The target was a cupin domain-containing protein from Pseudomonadota.

Target sequence, possibly one domain of the protein: MIIFDEAASVELAPWPELAELSFVRVLDGSPVHKGVHLFGDFNSPLQAGVWECSEGKFKYTYPGNEICVIVEGMVDIIDMSGHVTALKAGSVFFTIKGESVVWDIKKKIRKIFMVS

Starting nanobody, numbered sequentially along the chain: QVQLQESGGGLVMTGGSLRLSCAVSGRIFSSLFVAWFRQAPGKEREFVSGMFWGTGTTYSADSVKDRFTISRDKTKNTVYLQMNSLKPEDTAVYYCAAKYIIGGDESLDEDSFKYWGQGTQVTVSS

Folding the sequences together gives this model.
Amino acid sequence: MIIFDEAASVELAPWPELAELSFVRVLDGSPVHKGVHLFGDFNSPLQAGVWECSEGKFKYTYPGNEICVIVEGMVDIIDMSGHVTALKAGSVFFTIKGESVVWDIKKKIRKIFMVS
Amino acid sequence: QVQLQESGGGLVMTGGSLRLSCAVSGRIFSSLFVAWFRQAPGKEREFVSGMFWGTGTTYSADSVKDRFTISRDKTKNTVYLQMNSLKPEDTAVYYCAAKYIIGGDESLDEDSFKYWGQGTQVTVSS
């Protein structure tokens, strides 16, 4: 059992730039992301942690199944039909491997994530 | 950005050994996955062996897993492919390639790799 009591304040490390990822296309701005694993690591089939990303807009094609809880910030999620859903603190967001959405981050996002 | 430079290719007799090197430069994160691909004349480029930079976990194609070993030296930022018991069918241009693994990415398809070296020729003679 792992407790994420400090998710809002845990220190995060730089990750490779979003534009370096084959499944990401940056559309606007210069979003910068950081993260930390609380369970597993990048090559674990099951992994969980905290992630943060500054304002900007990017298309993300999910390479794995992911659930996340927004801890802080504001983002519009735009699906491939153009439908916009606004997320904020307390929002829960689940995606299936292969789905594409656009993240339009309006205020720096911090989230708890699990990938499997 | 990551840059890759292969070396160590050449001519070797059947049954011989050769070690390829891939020098990795630029900004390296633990999520980097470095792989060797090869392309024989008239064939599609195929995955040979790959390795997670951070954990050292390796993967190899079944056709080479008993003869080829991938390794790294973090102090020299270099990935090696040790090729033993070489056969004429191992003749190919060998490429070093790399990608960052984030979000559960498990693809080994060549088009998912963002960084490529120039290739080095390996020729195995009878």
């Amino acid at each position: 059992m792992i407790i994420f009591d400090e998710a809002a304040s845990v220190e995060l490390a730089p990750w490779p730039e979003l534009a370096e990822l084959s499944f990401v296309r940056v559309l606007d701005g210069s979003p910068v992301h950081k993260g930390v694993h609380l369970f597993g690591d990048f090559n674990s089939p099951l992994q969980a942690g905290v992630w943060e990303c500054s304002e900007g807009k990017f298309k993300y094609t999910y390479p794995g199944n992911e659930i996340c809880v927004i801890v802080e910030g504001m983002v519009d999620i735009i699906d491939m039909s153009g439908h916009v859903t606004a997320l904020k603190a307390g929002s829960v967001f689940f995606t299936i491997k292969g789905e594409s959405v656009v993240w339009d981050i309006k205020k720096k996002i911090r989230k708890i994530f699990m990938v499997s | 950005q990551v840059q890759l430079q292969e070396s160590g290719g050449g001519l070797v007799m059947t049954g011989g050994s050769l070690r390829l090197s891939c020098a990795v430069s630029g900004r390296i994160f633990s999520s980097l996955f470095v792989a060797w691909f090869r392309q024989a004349p008239g064939k599609e480029r195929e995955f040979v062996s790959g390795m997670f930079w951070g954990t050292g976990t390796t993967y190899s194609a079944d056709s080479v897993k008993d003869r080829f070993t991938i390794s790294r030296d973090k102090t020299k930022n270099t990935v090696y492919l040790q090729m033993n018991s070489l056969k004429p069918e191992d003749t190919a241009v060998y490429y070093c390639a790399a990608k960052y693994i984030i979000g559960g990415d498990e693809s080994l398809d060549e088009d998912s790799f963002k960084y490529w070296g120039q290739g080095t020729q390996v020729t195995v003679s009878s």

All structures and binding effects described here were computed, not measured.

The first variant, S31P in the binder's CDR1, was predicted to bind far more weakly than the starting design. S31 had rested against target F42, and the proline variant had no reliable bound structure. Proline restricts the backbone and lacks an amide hydrogen, so it may have distorted the loop. The starting design remained the current lead.

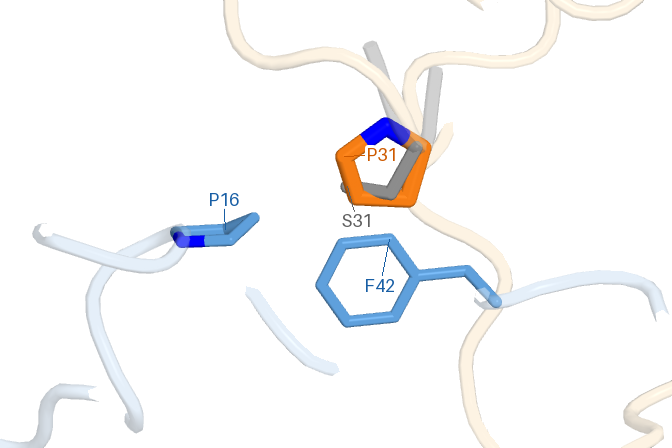
S31P near target P16 and F42, with the old side chain gray, the new one orange and target residues blue. The close-ups each come from a single predicted structure, whose polar contacts are dashed; the text counts only contacts that most of the models share.

With T55G/S107T, the modelled interaction became much weaker. In CDR2, T55 had hydrogen-bonded to target N43, while S107 in CDR3 had no lasting contact. Glycine removed the hydroxyl at 55, but the complex was too uncertain to separate the two effects.

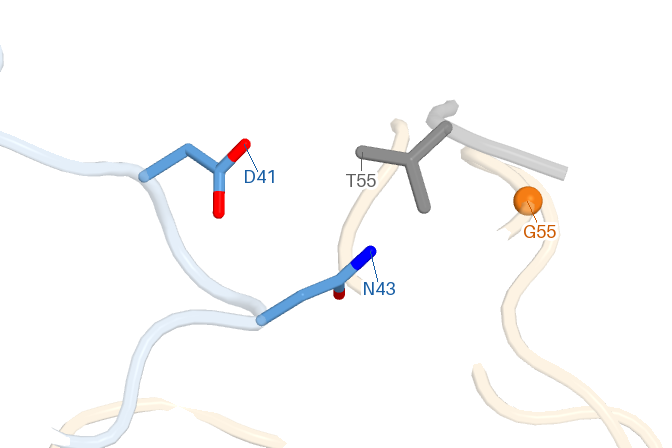
T55G near target D41 and N43.

S31P/T55S also lowered predicted affinity sharply. It altered the binder's contacts with target F42 and N43 and gave no dependable binding mode. Proline alone had done similar damage, so this said little about serine at 55.

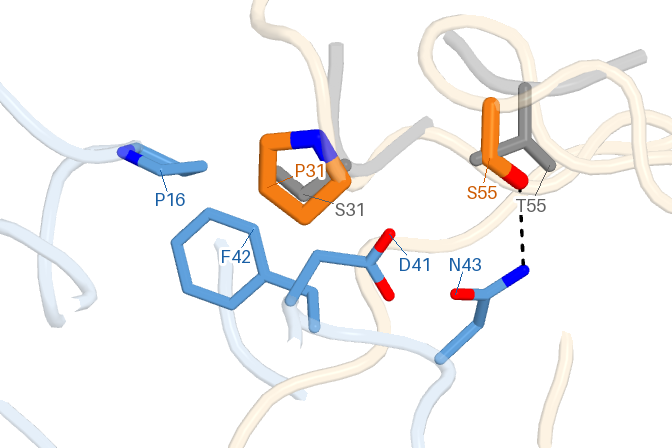
S31P/T55S near target P16, D41, F42 and N43.

T55G alone weakened the modelled interaction. The hydrogen bond to target N43 gave way to a faint contact, suggesting that a hydroxyl was useful here. The loss was smaller than with T55G/S107T, so S107T apparently added harm in that pairing.

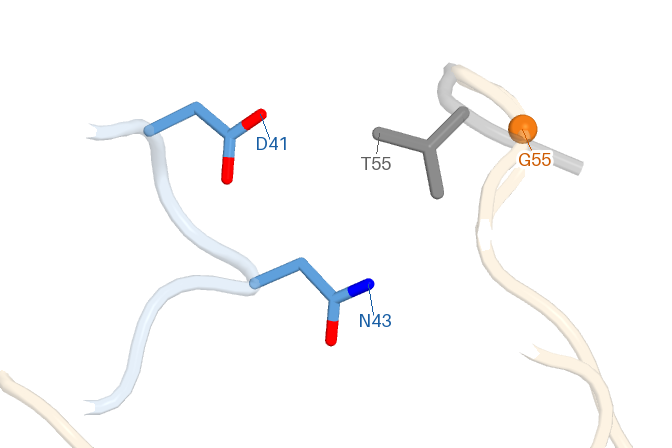
T55G beside target D41 and N43.

The variant F29Y/Y100N was predicted to bind much more weakly. Binder F29 had lain against target P14, W15 and P16, and Y100 in CDR3 against P16 and E20. Aromatic rings pack well on proline, and adding a hydroxyl to one ring while removing the other may have disturbed this patch. No convincing complex emerged to show which mattered more.

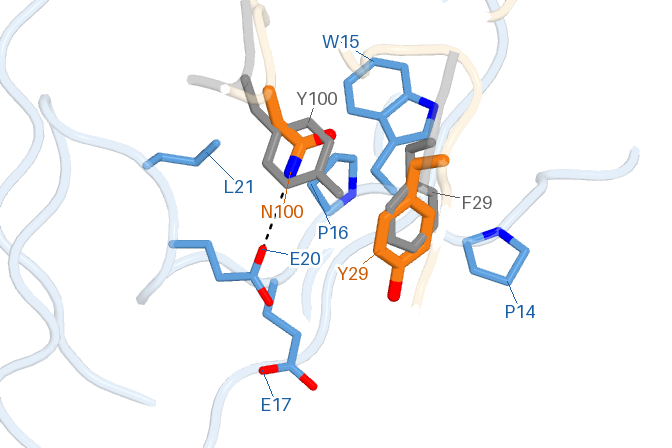
F29Y/Y100N near target P14, W15, P16, E17, E20 and L21.

For F29W/G103R, computed binding fell steeply. F29 had covered target P14 to P16, and G103 in CDR3 had formed a backbone-to-backbone hydrogen bond with target G64. Such a close approach may leave little room for arginine, though the unresolved binding mode left the larger ring at 29 a suspect too.

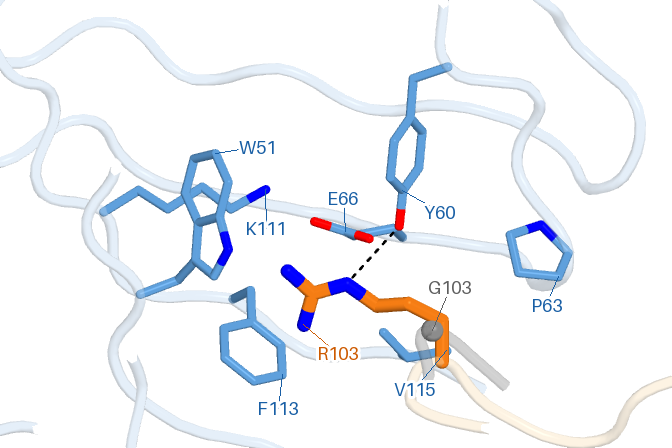
G103R among target W51, Y60, P63, E66, K111, F113 and V115.

F52L, in CDR2, left predicted affinity essentially unchanged. Leucine leaned on target N43 as phenylalanine had, while binder Y59 gained contact with N43, and I101 with F42 and N43. The ring seemed dispensable, but the replacement was not carried forward.

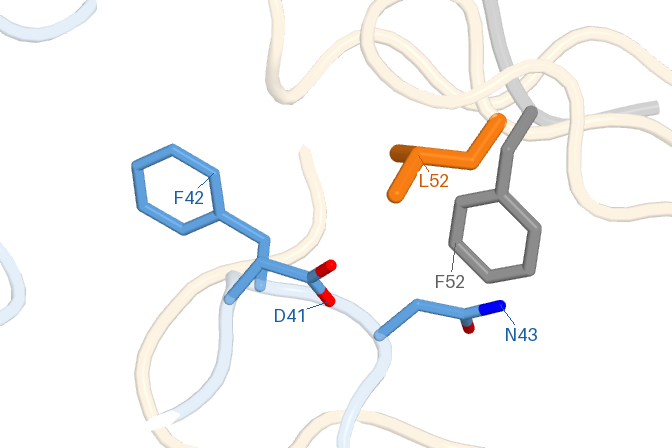
F52L near target D41, F42 and N43.

The modelled interaction got weaker with F29L. Leucine did not sustain the ring's packing on target P14, W15 and P16. Binder I28 moved onto W15 and P16, and T55 packed against N43, but these contacts apparently did not compensate.

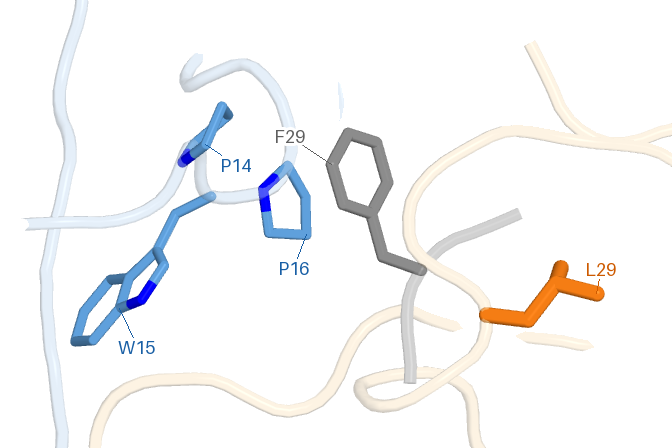
F29L near target P14, W15 and P16.

T57Q/G104L was expected to bind far more weakly. Binder T57 had only grazed target N43, and G104 had brushed Q47, P63 and V115. The variant could not be placed reliably on the target. Leucine may have crowded the CDR3 tip, though neither replacement was tested alone.

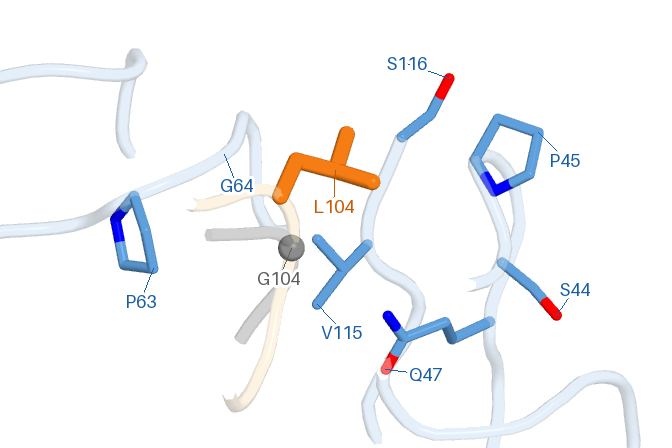
G104L near target S44, P45, Q47, P63, G64, V115 and S116.

Under T55Q/G103Q, predicted affinity dropped heavily. Both original residues had made hydrogen bonds, T55 to target N43 and G103 to target G64, and no trustworthy complex remained. As with arginine, a long side chain at 103 may not have fitted, but T55Q could also have contributed. The starting design was still the current lead.

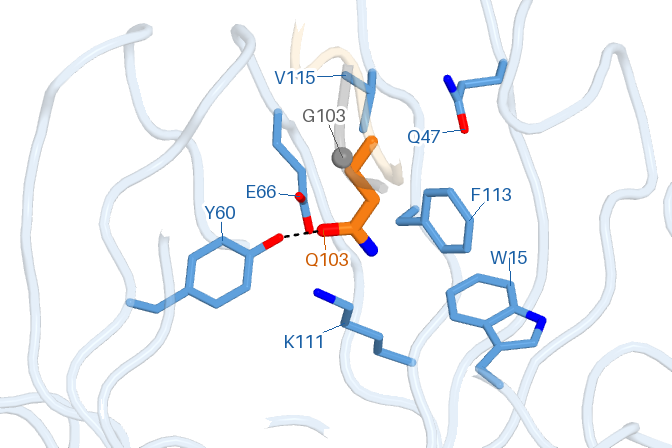
G103Q among target W15, Q47, Y60, E66, K111, F113 and V115.

S30D, in CDR1, strengthened the modelled interaction. Serine had only skimmed target F42, and aspartate made no persistent contact, so the contacts did not explain the gain. This variant became the current lead.

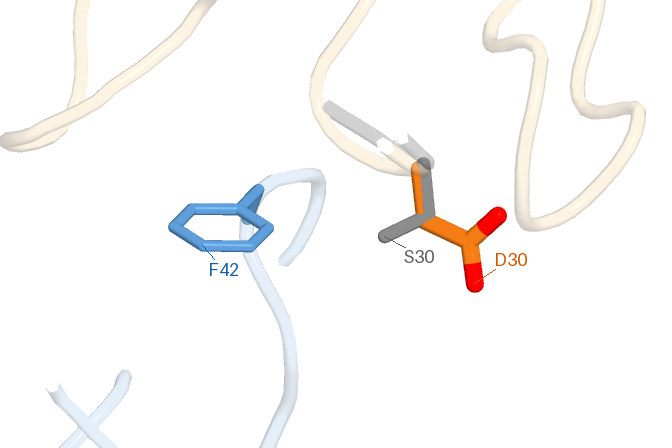
S30D near target F42.

Added to the current lead, Y100W/I102W made predicted binding much weaker. Binder Y100 had packed on target P16 and E20, while I102 had nestled among W15, P16, L21 and F42. That largely nonpolar site suited isoleucine, and two tryptophans may have been too bulky. The bound structure became uncertain, and the pair was dropped.

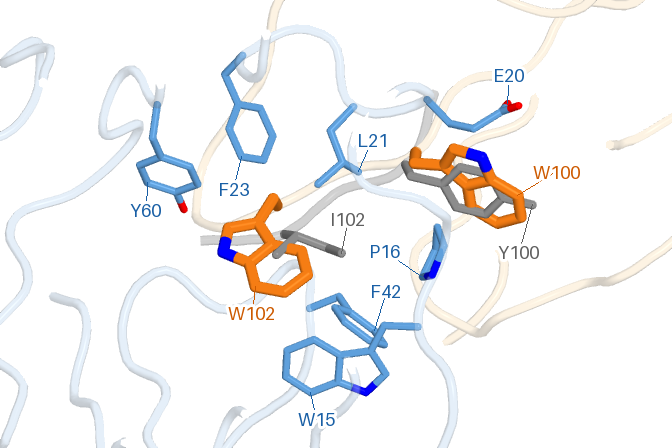
Y100W/I102W among target W15, P16, E20, L21, F23, F42 and Y60.

The variant S31A/F52A was predicted to bind more tightly. A31 kept the contact with target F42 and added P16, nonpolar neighbors suited to a methyl group, while A52 still met target N43. Binder I101 gained F42, and I28 settled on W15 and P16 as F29 left the P14 to P16 stretch. A similar handover had accompanied the predicted weakening with F29L, so it was not enough to explain this gain. Neither alanine could be credited separately, and both joined S30D in the current lead.

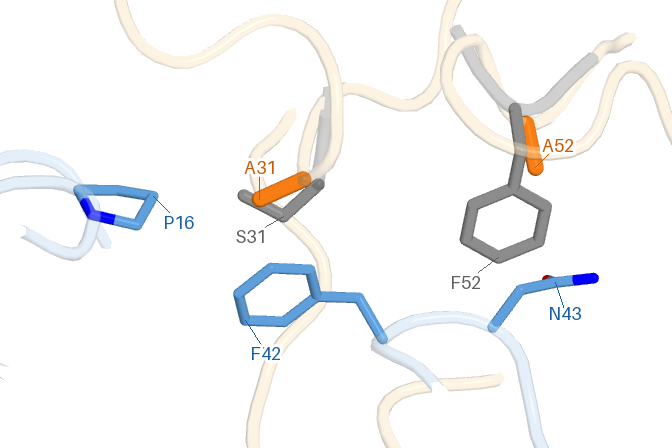
S31A/F52A near target P16, F42 and N43.

With T55S/E106R, the modelled interaction grew stronger. T55 by then made only glancing contact with target D41 and N43, and serine did the same. In CDR3, E106 had scarcely reached target P45, whereas arginine packed against it and hydrogen-bonded to the N43 backbone. Its long chain and donor-rich tip made it the likelier source of the gain, although it was not isolated. Both replacements entered the current lead.

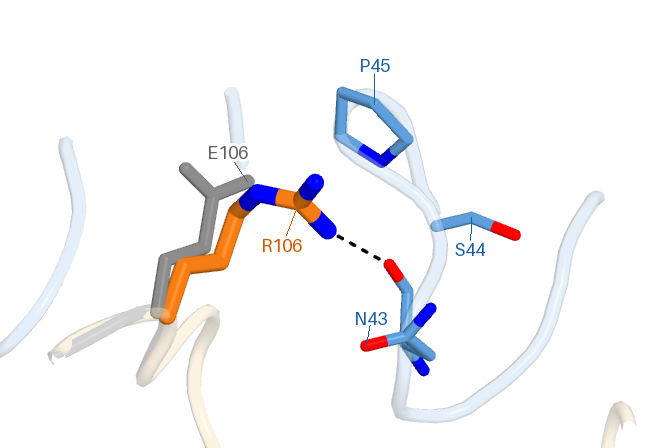
E106R near target N43, S44 and P45.

R106Y was predicted to bind far more weakly. Arginine's contact with target P45 and its bond to the N43 backbone disappeared. Tyrosine instead packed on N43 and hydrogen-bonded to Q47 and the backbone of F42 and S44. Binder S55 and T57 gained hydrogen bonds to N43 as Y59 lost its own, and Y100 reached target L21. The lost contacts may have outweighed the new ones, but they did not clearly explain so large a fall. R106 stayed.

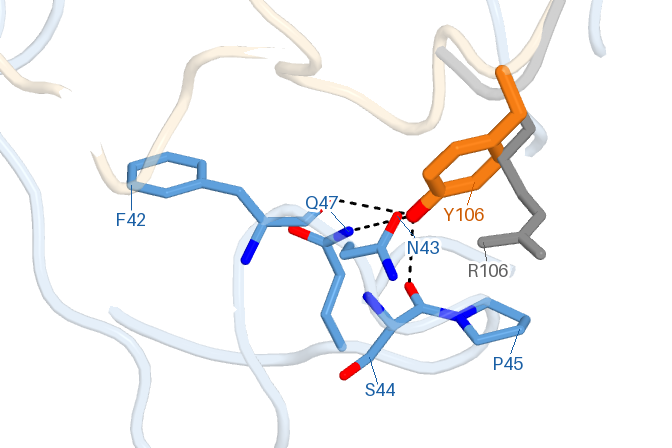
R106Y near target F42, N43, S44, P45 and Q47.

The best design carried S30D/S31A/F52A/T55S/E106R. It had a confidently modelled interface and was predicted to bind far more tightly than the start.

Final sequence: QVQLQESGGGLVMTGGSLRLSCAVSGRIFDALFVAWFRQAPGKEREFVSGMAWGSGTTYSADSVKDRFTISRDKTKNTVYLQMNSLKPEDTAVYYCAAKYIIGGDRSLDEDSFKYWGQGTQVTVSS

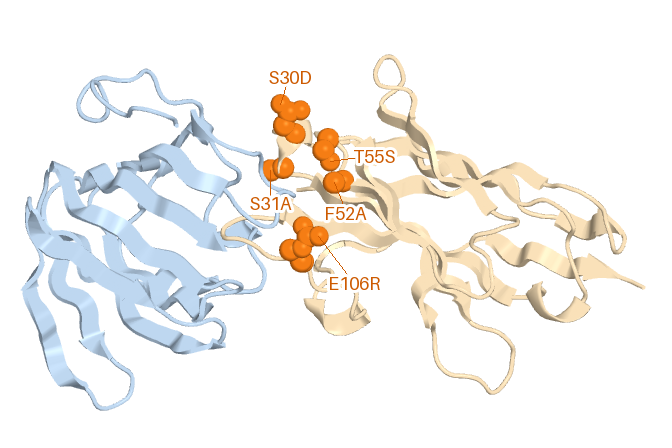
The final complex, with the target pale blue, the binder pale orange and side chains that differ from the start as orange spheres.

Overall, the predictions favored nonpolar packing on the target's P14, W15, P16, L21 and F42 surface, supplied by binder I28, A31, Y100, I101 and I102. Around target N43 and P45, they favored arginine at binder position 106 and a hydrogen bond from Y59, with small residues sufficient at 52 and a hydroxyl retained at 55. Aspartate was preferred at 30, for reasons that remained unclear.

The favored design also kept binder G103 backbone-bonded to target G64 and D105 against F23 and P63. The binder's S112 backbone bonded to target S22, K114 to the A19 backbone, and Y115 to E20.

The predictions argued against proline at binder position 31, glycine at 55, leucine at 29 and tyrosine at 106. They also disfavored enlarging binder residues 100, 102, 103 and 104, although that evidence came only from paired replacements.